Researcher: The target is a DUF1540 domain-containing protein from Cellulomonas, possibly just one domain of it: MSTLAELPPVASCSVDGCSYNDHHSCHAAAITVGGTGDAQCATFIPLSAKGGLDKVVSHVGACQRQDCQHNAHLECGADSIRVGAGHDLADCLTFAPR

The starting design is an 84-residue minibinder: SPAAEEKRELLTQVRSALIEAEGIIREKSSEVVRATARHVRRALRFTRDRLEAMPASPANRGRFALAREKMELYSRELRSLAAQ

A model of the two together, with the target as the first chain:
Amino acid sequence: MSTLAELPPVASCSVDGCSYNDHHSCHAAAITVGGTGDAQCATFIPLSAKGGLDKVVSHVGACQRQDCQHNAHLECGADSIRVGAGHDLADCLTFAPR
Amino acid sequence: SPAAEEKRELLTQVRSALIEAEGIIREKSSEVVRATARHVRRALRFTRDRLEAMPASPANRGRFALAREKMELYSRELRSLAAQ
């Protein structure tokens, strides 16, 4: 049965400068987490005009960080994630190295 | 097989969505719309590459179901961008 799988939501995002951010909610269809140093939100768009989907709370569509203990087959298995400033402007703050 | 048909249907969806994203990038003047469509194109390319690498077997049907959920979200965003 394939209907039990669910993508983890982005519970909050404190990166106010992202086009997808509205009141700390991400309105992208889904985000991708990547980067080689800090785990970065690769979906970050540093533009002042707001976009995305009304009434949609974004989810993690893919995660390239196989060194994260939540990563399974390039997907995230966490219950939810948070995005915010770390060393970069938009990091996955839920990243947990193995 | 059901898994092979499911994989084929998903890949058809992804390839069609890539064509739509390319059209938005080419035709829209808004910087945020074009940047957003490029993000969706990257996500779709990743999805396509993952699906192409997955054997069409019963063991992967959960991963195909997850890809279907992702495709619904990306398609929704592309429809919104196309309307802008």
């Amino acid at each position: 049965m394939s209907t039990l799988a669910e993508l983890p939501p982005v519970a909050s995002c404190s990166v106010d400068g992202c086009s997808y951010n509205d009141h700390h909610s991400c309105h992208a269809a889904a985000i991708t987490v990547g980067g080689t140093g800090d785990a970065q939100c690769a979906t970050f768009i540093p533009l002042s005009a707001k976009g995305g989907l009304d009434k949609v709370v974004s989810h993690v569509g893919a995660c390239q960080r196989q060194d994260c203990q939540h990563n399974a087959h390039l997907e995230c298995g966490a219950d939810s994630i948070r995005v915010g400033a770390g060393h970069d402007l938009a990091d996955c703050l839920t990243f947990a190295p193995r | 097989s059901p898994a092979a048909e499911e994989k084929r249907e998903l890949l058809t969806q992804v390839r069609s969505a890539l064509i739509e994203a390319e059209g938005i990038i080419r035709e829209k003047s808004s910087e945020v719309v074009r940047a957003t469509a490029r993000h969706v194109r990257r996500a779709l390319r990743f999805t396509r590459d993952r699906l192409e690498a997955m054997p069409a077997s019963p063991a992967n049907r959960g991963r195909f179901a997850l890809a279907r959920e992702k495709m619904e979200l990306y398609s929704r965003e592309l429809r919104s961008l196309a309307a802008q």

Where do they meet?

Modeller: Mostly on target loops. The binder's second helix lies against target Tyr20, the stretch from Thr43 to Ala49, and a patch around Leu74. Its third helix reaches target Ala29, Leu53, Gly61 and Glu75, among others. These structures, like every change in binding we discuss, are computed rather than measured.

Researcher: In the second helix, binder Ala35 rests against target Ile45. What does A35M do?

Modeller: The predicted effect is neutral, so the starting design remains the current lead. Methionine reaches beyond Ile45 to target Pro46 and Leu47, but the added contact brings no evident benefit.

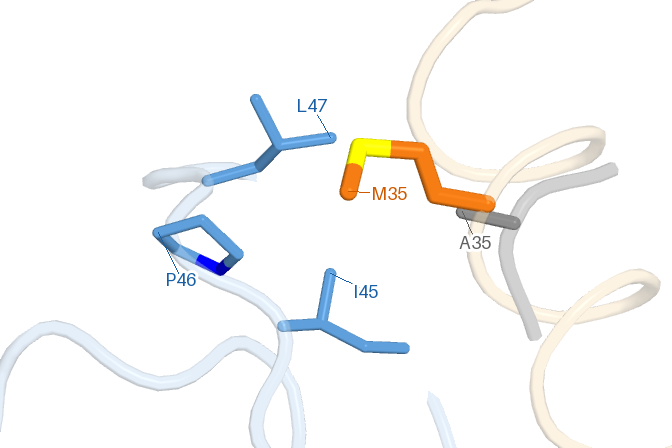
The A35M swap, with the old side chain gray, the new one orange, and target Ile45, Pro46 and Leu47 blue. Throughout, dashed lines are the polar contacts of just the one model drawn; the text goes by what most predictions agree on, which may be fewer bonds.

Researcher: Binder Lys70, in the third helix, hydrogen-bonds to the backbone of target Gly61 and forms a salt bridge with Glu75. What about K70P?

Modeller: It has a negative predicted effect, and the variant cannot be placed reliably. Proline can supply neither interaction and probably distorts the helix too.

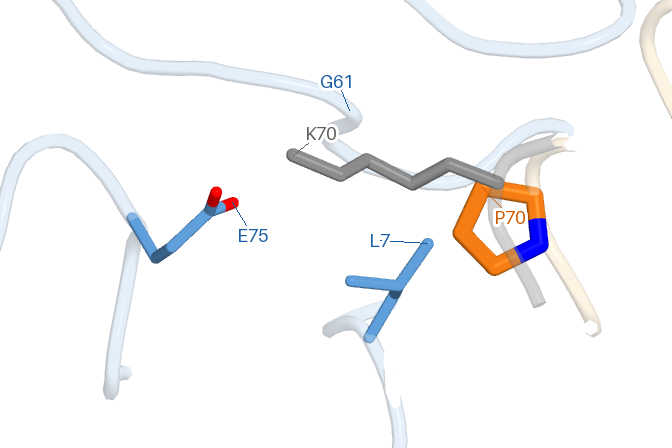
K70P overlaid on the earlier pose, with target Leu7, Gly61 and Glu75.

Researcher: And K70R, replacing that same lysine?

Modeller: The predicted effect is negative, so lysine stays. There is no dependable pose to inspect, but since arginine keeps the charge, the site may need lysine's slimmer tip as well.

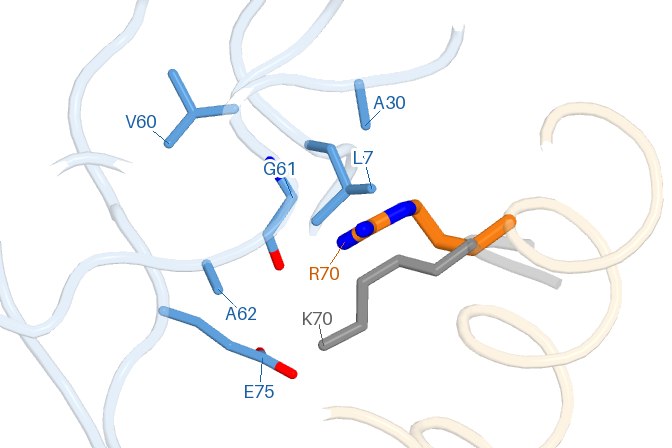
K70R beside target Leu7, Gly61 and Glu75.

Researcher: Binder His39, in the second helix, lies against target Tyr20 and Thr43. How does H39R fare?

Modeller: The predicted effect is strongly positive, and this variant becomes the current lead. Arginine contacts target Thr43 and Ile45 and hydrogen-bonds to the backbones of Thr43 and Phe44. Its long, donor-rich side chain probably suits the loop's exposed carbonyls, outweighing contacts lost by binder Val32 and Leu73.

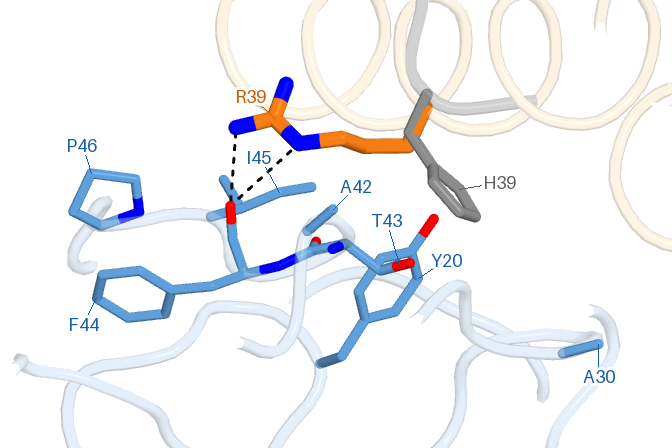
H39R among target Tyr20, Thr43, Phe44 and Ile45.

Researcher: Binder Glu69, in the third helix, only grazes target Leu4. What happens with E69K?

Modeller: The effect is predicted to be strongly negative, with no trustworthy placement. That faint contact doesn't explain it, though reversing the charge might upset the local electrostatics.

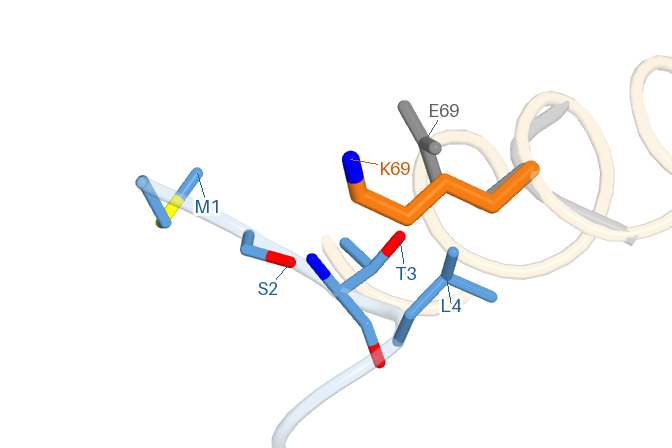
E69K overlaid on the earlier pose, with target Met1 through Leu4.

Researcher: What about A35L, where the binder's alanine meets target Ile45?

Modeller: Its predicted effect is strongly negative, and alanine stays. How this variant would sit is uncertain. Size alone is a poor explanation, since methionine was tolerated in the starting design.

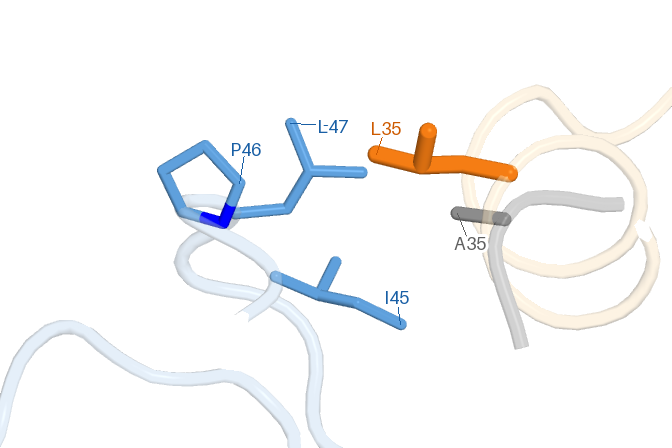
A35L beside target Ile45, Pro46 and Leu47.

Researcher: Binder Glu77, in the third helix, hydrogen-bonds to target Tyr20 and the Ala29 backbone, and touches Leu53. What does E77Q do?

Modeller: A strongly negative effect is predicted, with no clear binding geometry. Glutamine removes the charge and replaces an accepting oxygen with a donor group, so this site may need a carboxylate.

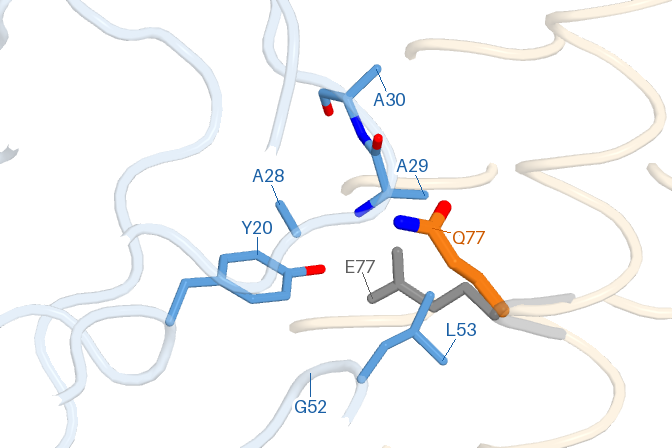
E77Q overlaid on the earlier pose, with target Tyr20, Ala29 and Leu53.

Researcher: Binder Arg42, in the second helix, just brushes target Ala42. And R42E?

Modeller: The predicted effect is positive, so it joins H39R in the current lead. Glutamate makes no lasting target contact, but binder Arg39 gains a hydrogen bond to the backbone of target Ala42. Replacing a like charge one turn away with an opposite one may help position that arginine.

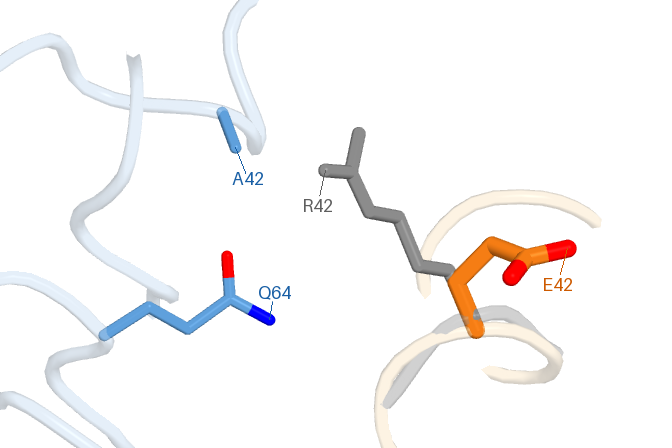
R42E near target Ala42 and Gln64.

Researcher: On this background, binder Ala35 still touches target Ile45. What does A35L do here?

Modeller: This time the predicted effect is neutral, and the swap isn't kept. Leucine touches target Ile45 and Leu47, and contacts appear elsewhere, but binder Arg39 and Arg63 lose hydrogen bonds, so gains and losses may cancel. A swap's cost can evidently depend on the surrounding sequence.

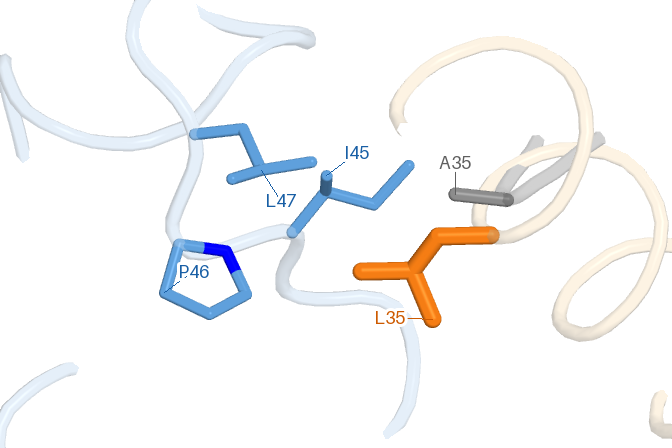
A35L with target Ile45, Pro46 and Leu47.

Researcher: Its neighbour, binder Thr36, sits against target Tyr20. How about T36V?

Modeller: Essentially no change is predicted, and threonine stays. Valine keeps that contact and adds target Ile45, perhaps offset by binder Arg39 and Arg63 losing hydrogen bonds and Glu77 fitting less closely against target Tyr20.

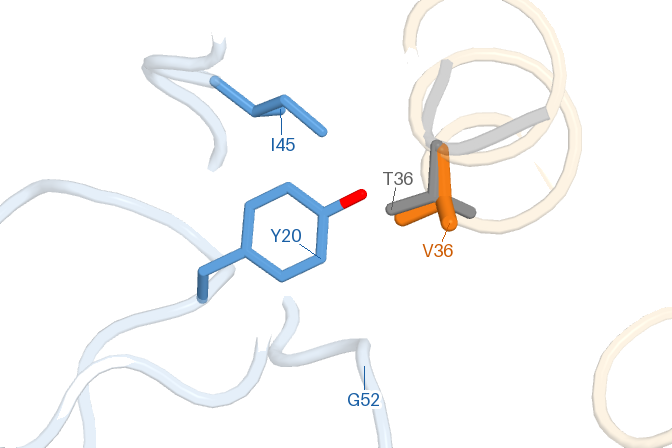
T36V near target Tyr20, Ile45 and Gly52.

Researcher: Binder Arg63, in the third helix, leans on target His73 and hydrogen-bonds to it. What follows from R63N?

Modeller: The predicted effect is strongly negative, leaving the pose unresolved. Asparagine is probably too short to reach that histidine, and it is also less suited to a helix.

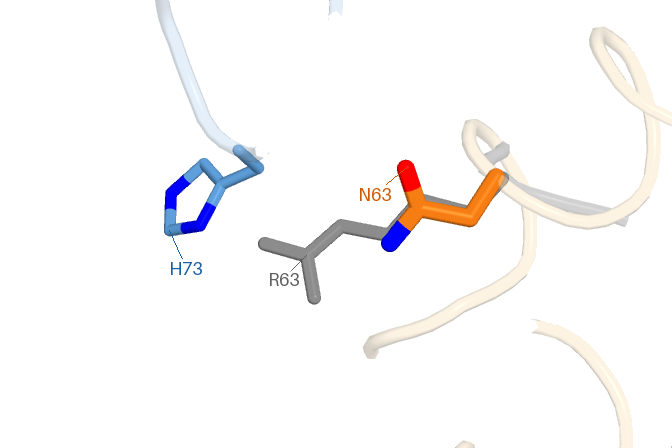
R63N overlaid on the earlier pose, with target His73.

Researcher: Further along that helix, binder Tyr74 covers target Ala30. What about Y74K?

Modeller: That swap is strongly negative in the prediction and yields no reliable complex. A flexible, charged lysine is plausibly a poor substitute for a broad ring over this small nonpolar patch.

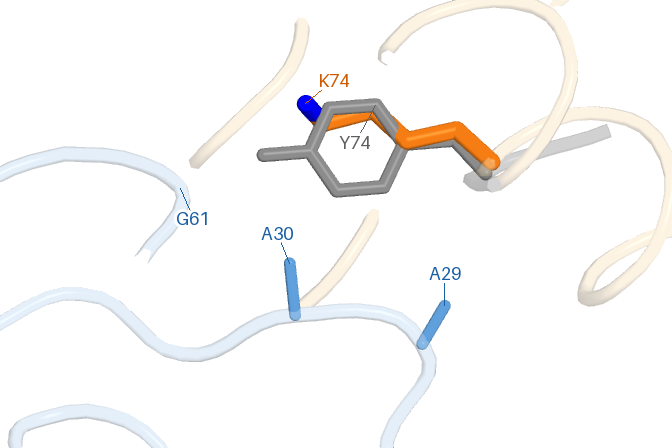
Y74K overlaid on the earlier pose, with target Ala29, Ala30 and Gly61.

Researcher: Back at binder Thr36, against target Tyr20, what does T36M do?

Modeller: Its predicted effect is positive, and the current lead takes it on. Methionine spans target Ser19, Tyr20, Ile45, Gly51 and Gly52, apparently filling a hollow that threonine and valine are too short to fill. Binder Val32 regains target Leu47. Binder Arg39 loses its bond to target Ala42, which suggests that bond is dispensable.

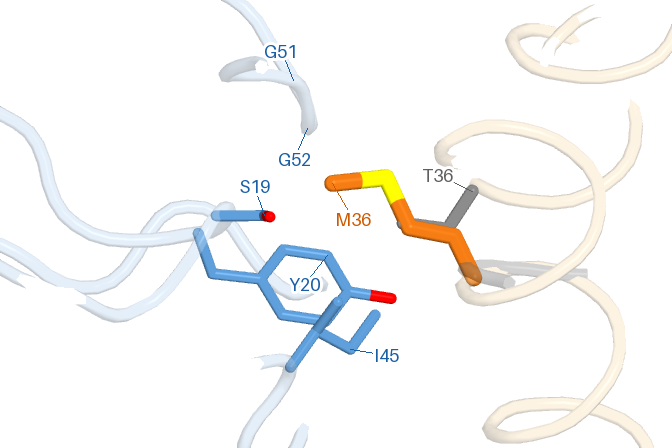
T36M among target Ser19, Tyr20, Ile45, Gly51 and Gly52.

Researcher: Binder Leu66, in the third helix, contacts target Leu7 and Glu75. How does L66I compare?

Modeller: It comes out neutral in the prediction, so leucine stays. Isoleucine only skims both residues, suggesting that a snug fit here matters little.

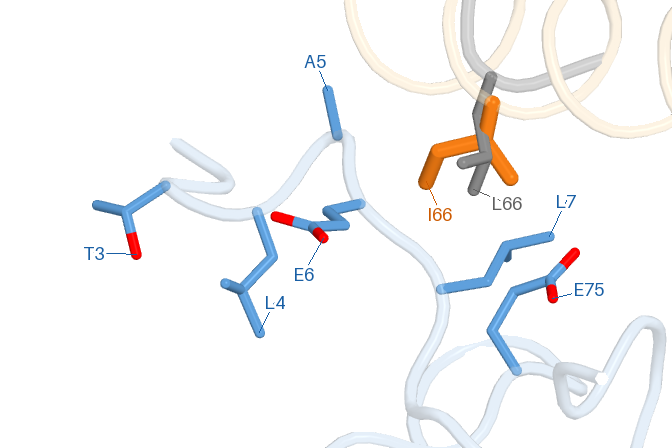
L66I near target Leu4, Leu7 and Glu75.

Researcher: In the same helix, binder Leu73 now has only glancing contact with target Leu7, Ala29 and Ala30. And L73V?

Modeller: The predicted effect is negligible, and the current lead stands. Valine settles against target Leu4 and Ala29, while nearby binder residues gain some contacts and Leu66 loses target Glu75. This looks like a rearrangement without net benefit.

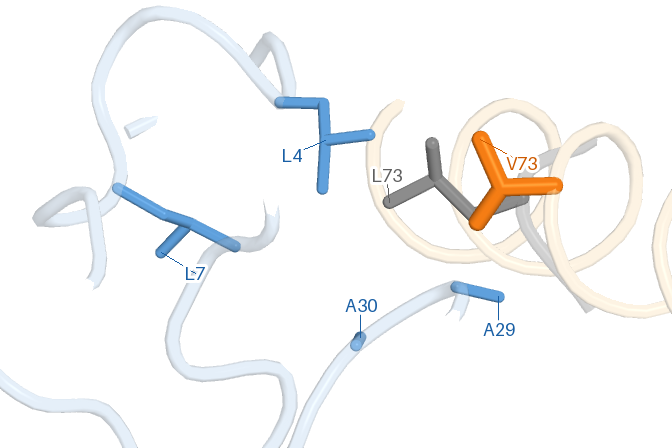
L73V with target Leu4, Leu7, Ala29 and Ala30.

Researcher: Binder Glu77 still hydrogen-bonds to target Tyr20 and the Ala29 backbone. What does E77D do?

Modeller: The prediction is neutral, and glutamate is retained. Aspartate gives up target Tyr20 but keeps the backbone bond and touches Ala28 and Ala29. Set beside the glutamine result, this suggests that a carboxylate at that backbone matters more than side-chain length.

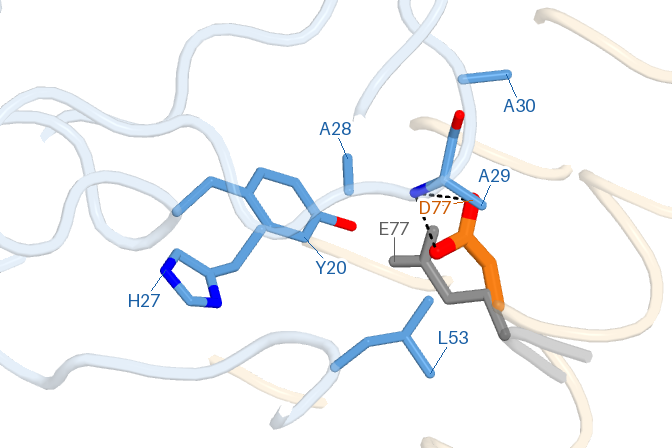
E77D beside target Tyr20, Ala28 and Ala29.

Researcher: Binder Glu31, in the second helix, rests on target Leu47. What about E31T?

Modeller: No appreciable effect is predicted, and the swap isn't carried forward. Threonine hardly reaches that leucine, so the contact probably contributes little.

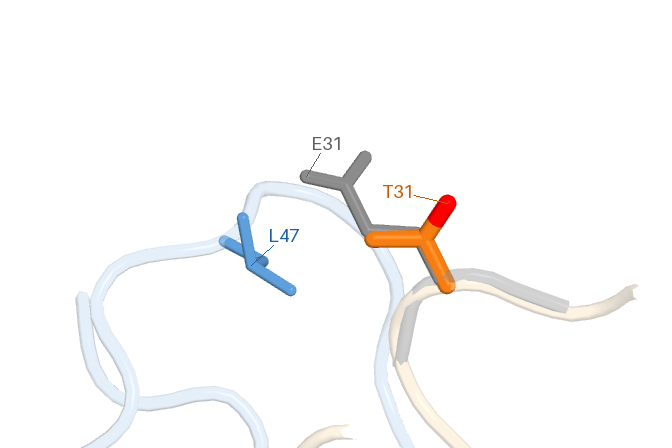
E31T next to target Leu47.

Researcher: Which design is best overall?

Modeller: The one carrying H39R, R42E and T36M: SPAAEEKRELLTQVRSALIEAEGIIREKSSEVVRAMARRVREALRFTRDRLEAMPASPANRGRFALAREKMELYSRELRSLAAQ

Against the start, their combined predicted effect is strongly positive, and the interface is modelled with confidence.

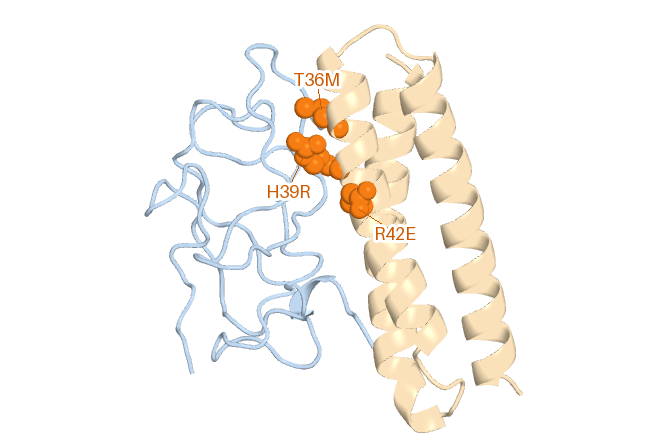
The final complex, with the target pale blue, the binder pale orange, and side chains that differ from the start as orange spheres.

Researcher: So what does this target want from a binder?

Modeller: The predictions favor side chains that reach its loop backbones and fill the space between loops. On the binder's second helix, that means arginine at 39 for the target's Phe44 backbone, and a long, flexible, nonpolar methionine at 36 between target Tyr20 and Ile45. Glutamate is preferred to arginine at 42, probably indirectly. Binder Phe46 and Arg50 also meet the patch around target Leu74, though no swap tests them.

On the third helix, the predictions favor lysine at 70 for target Gly61 and Glu75, and a carboxylate at 77 for the target's Ala29 backbone. They also favor keeping binder Arg63, Glu69 and Tyr74, although Arg63 and Tyr74 are not among the final design's steady contacts.

The swaps to avoid are proline or arginine at 70, glutamine at 77, asparagine at 63, and lysine at 69 or 74. Binder positions 31, 66 and 73 tolerate the modest swaps tried, while extra bulk at 35 is at best neutral: more contact does not by itself improve predicted binding.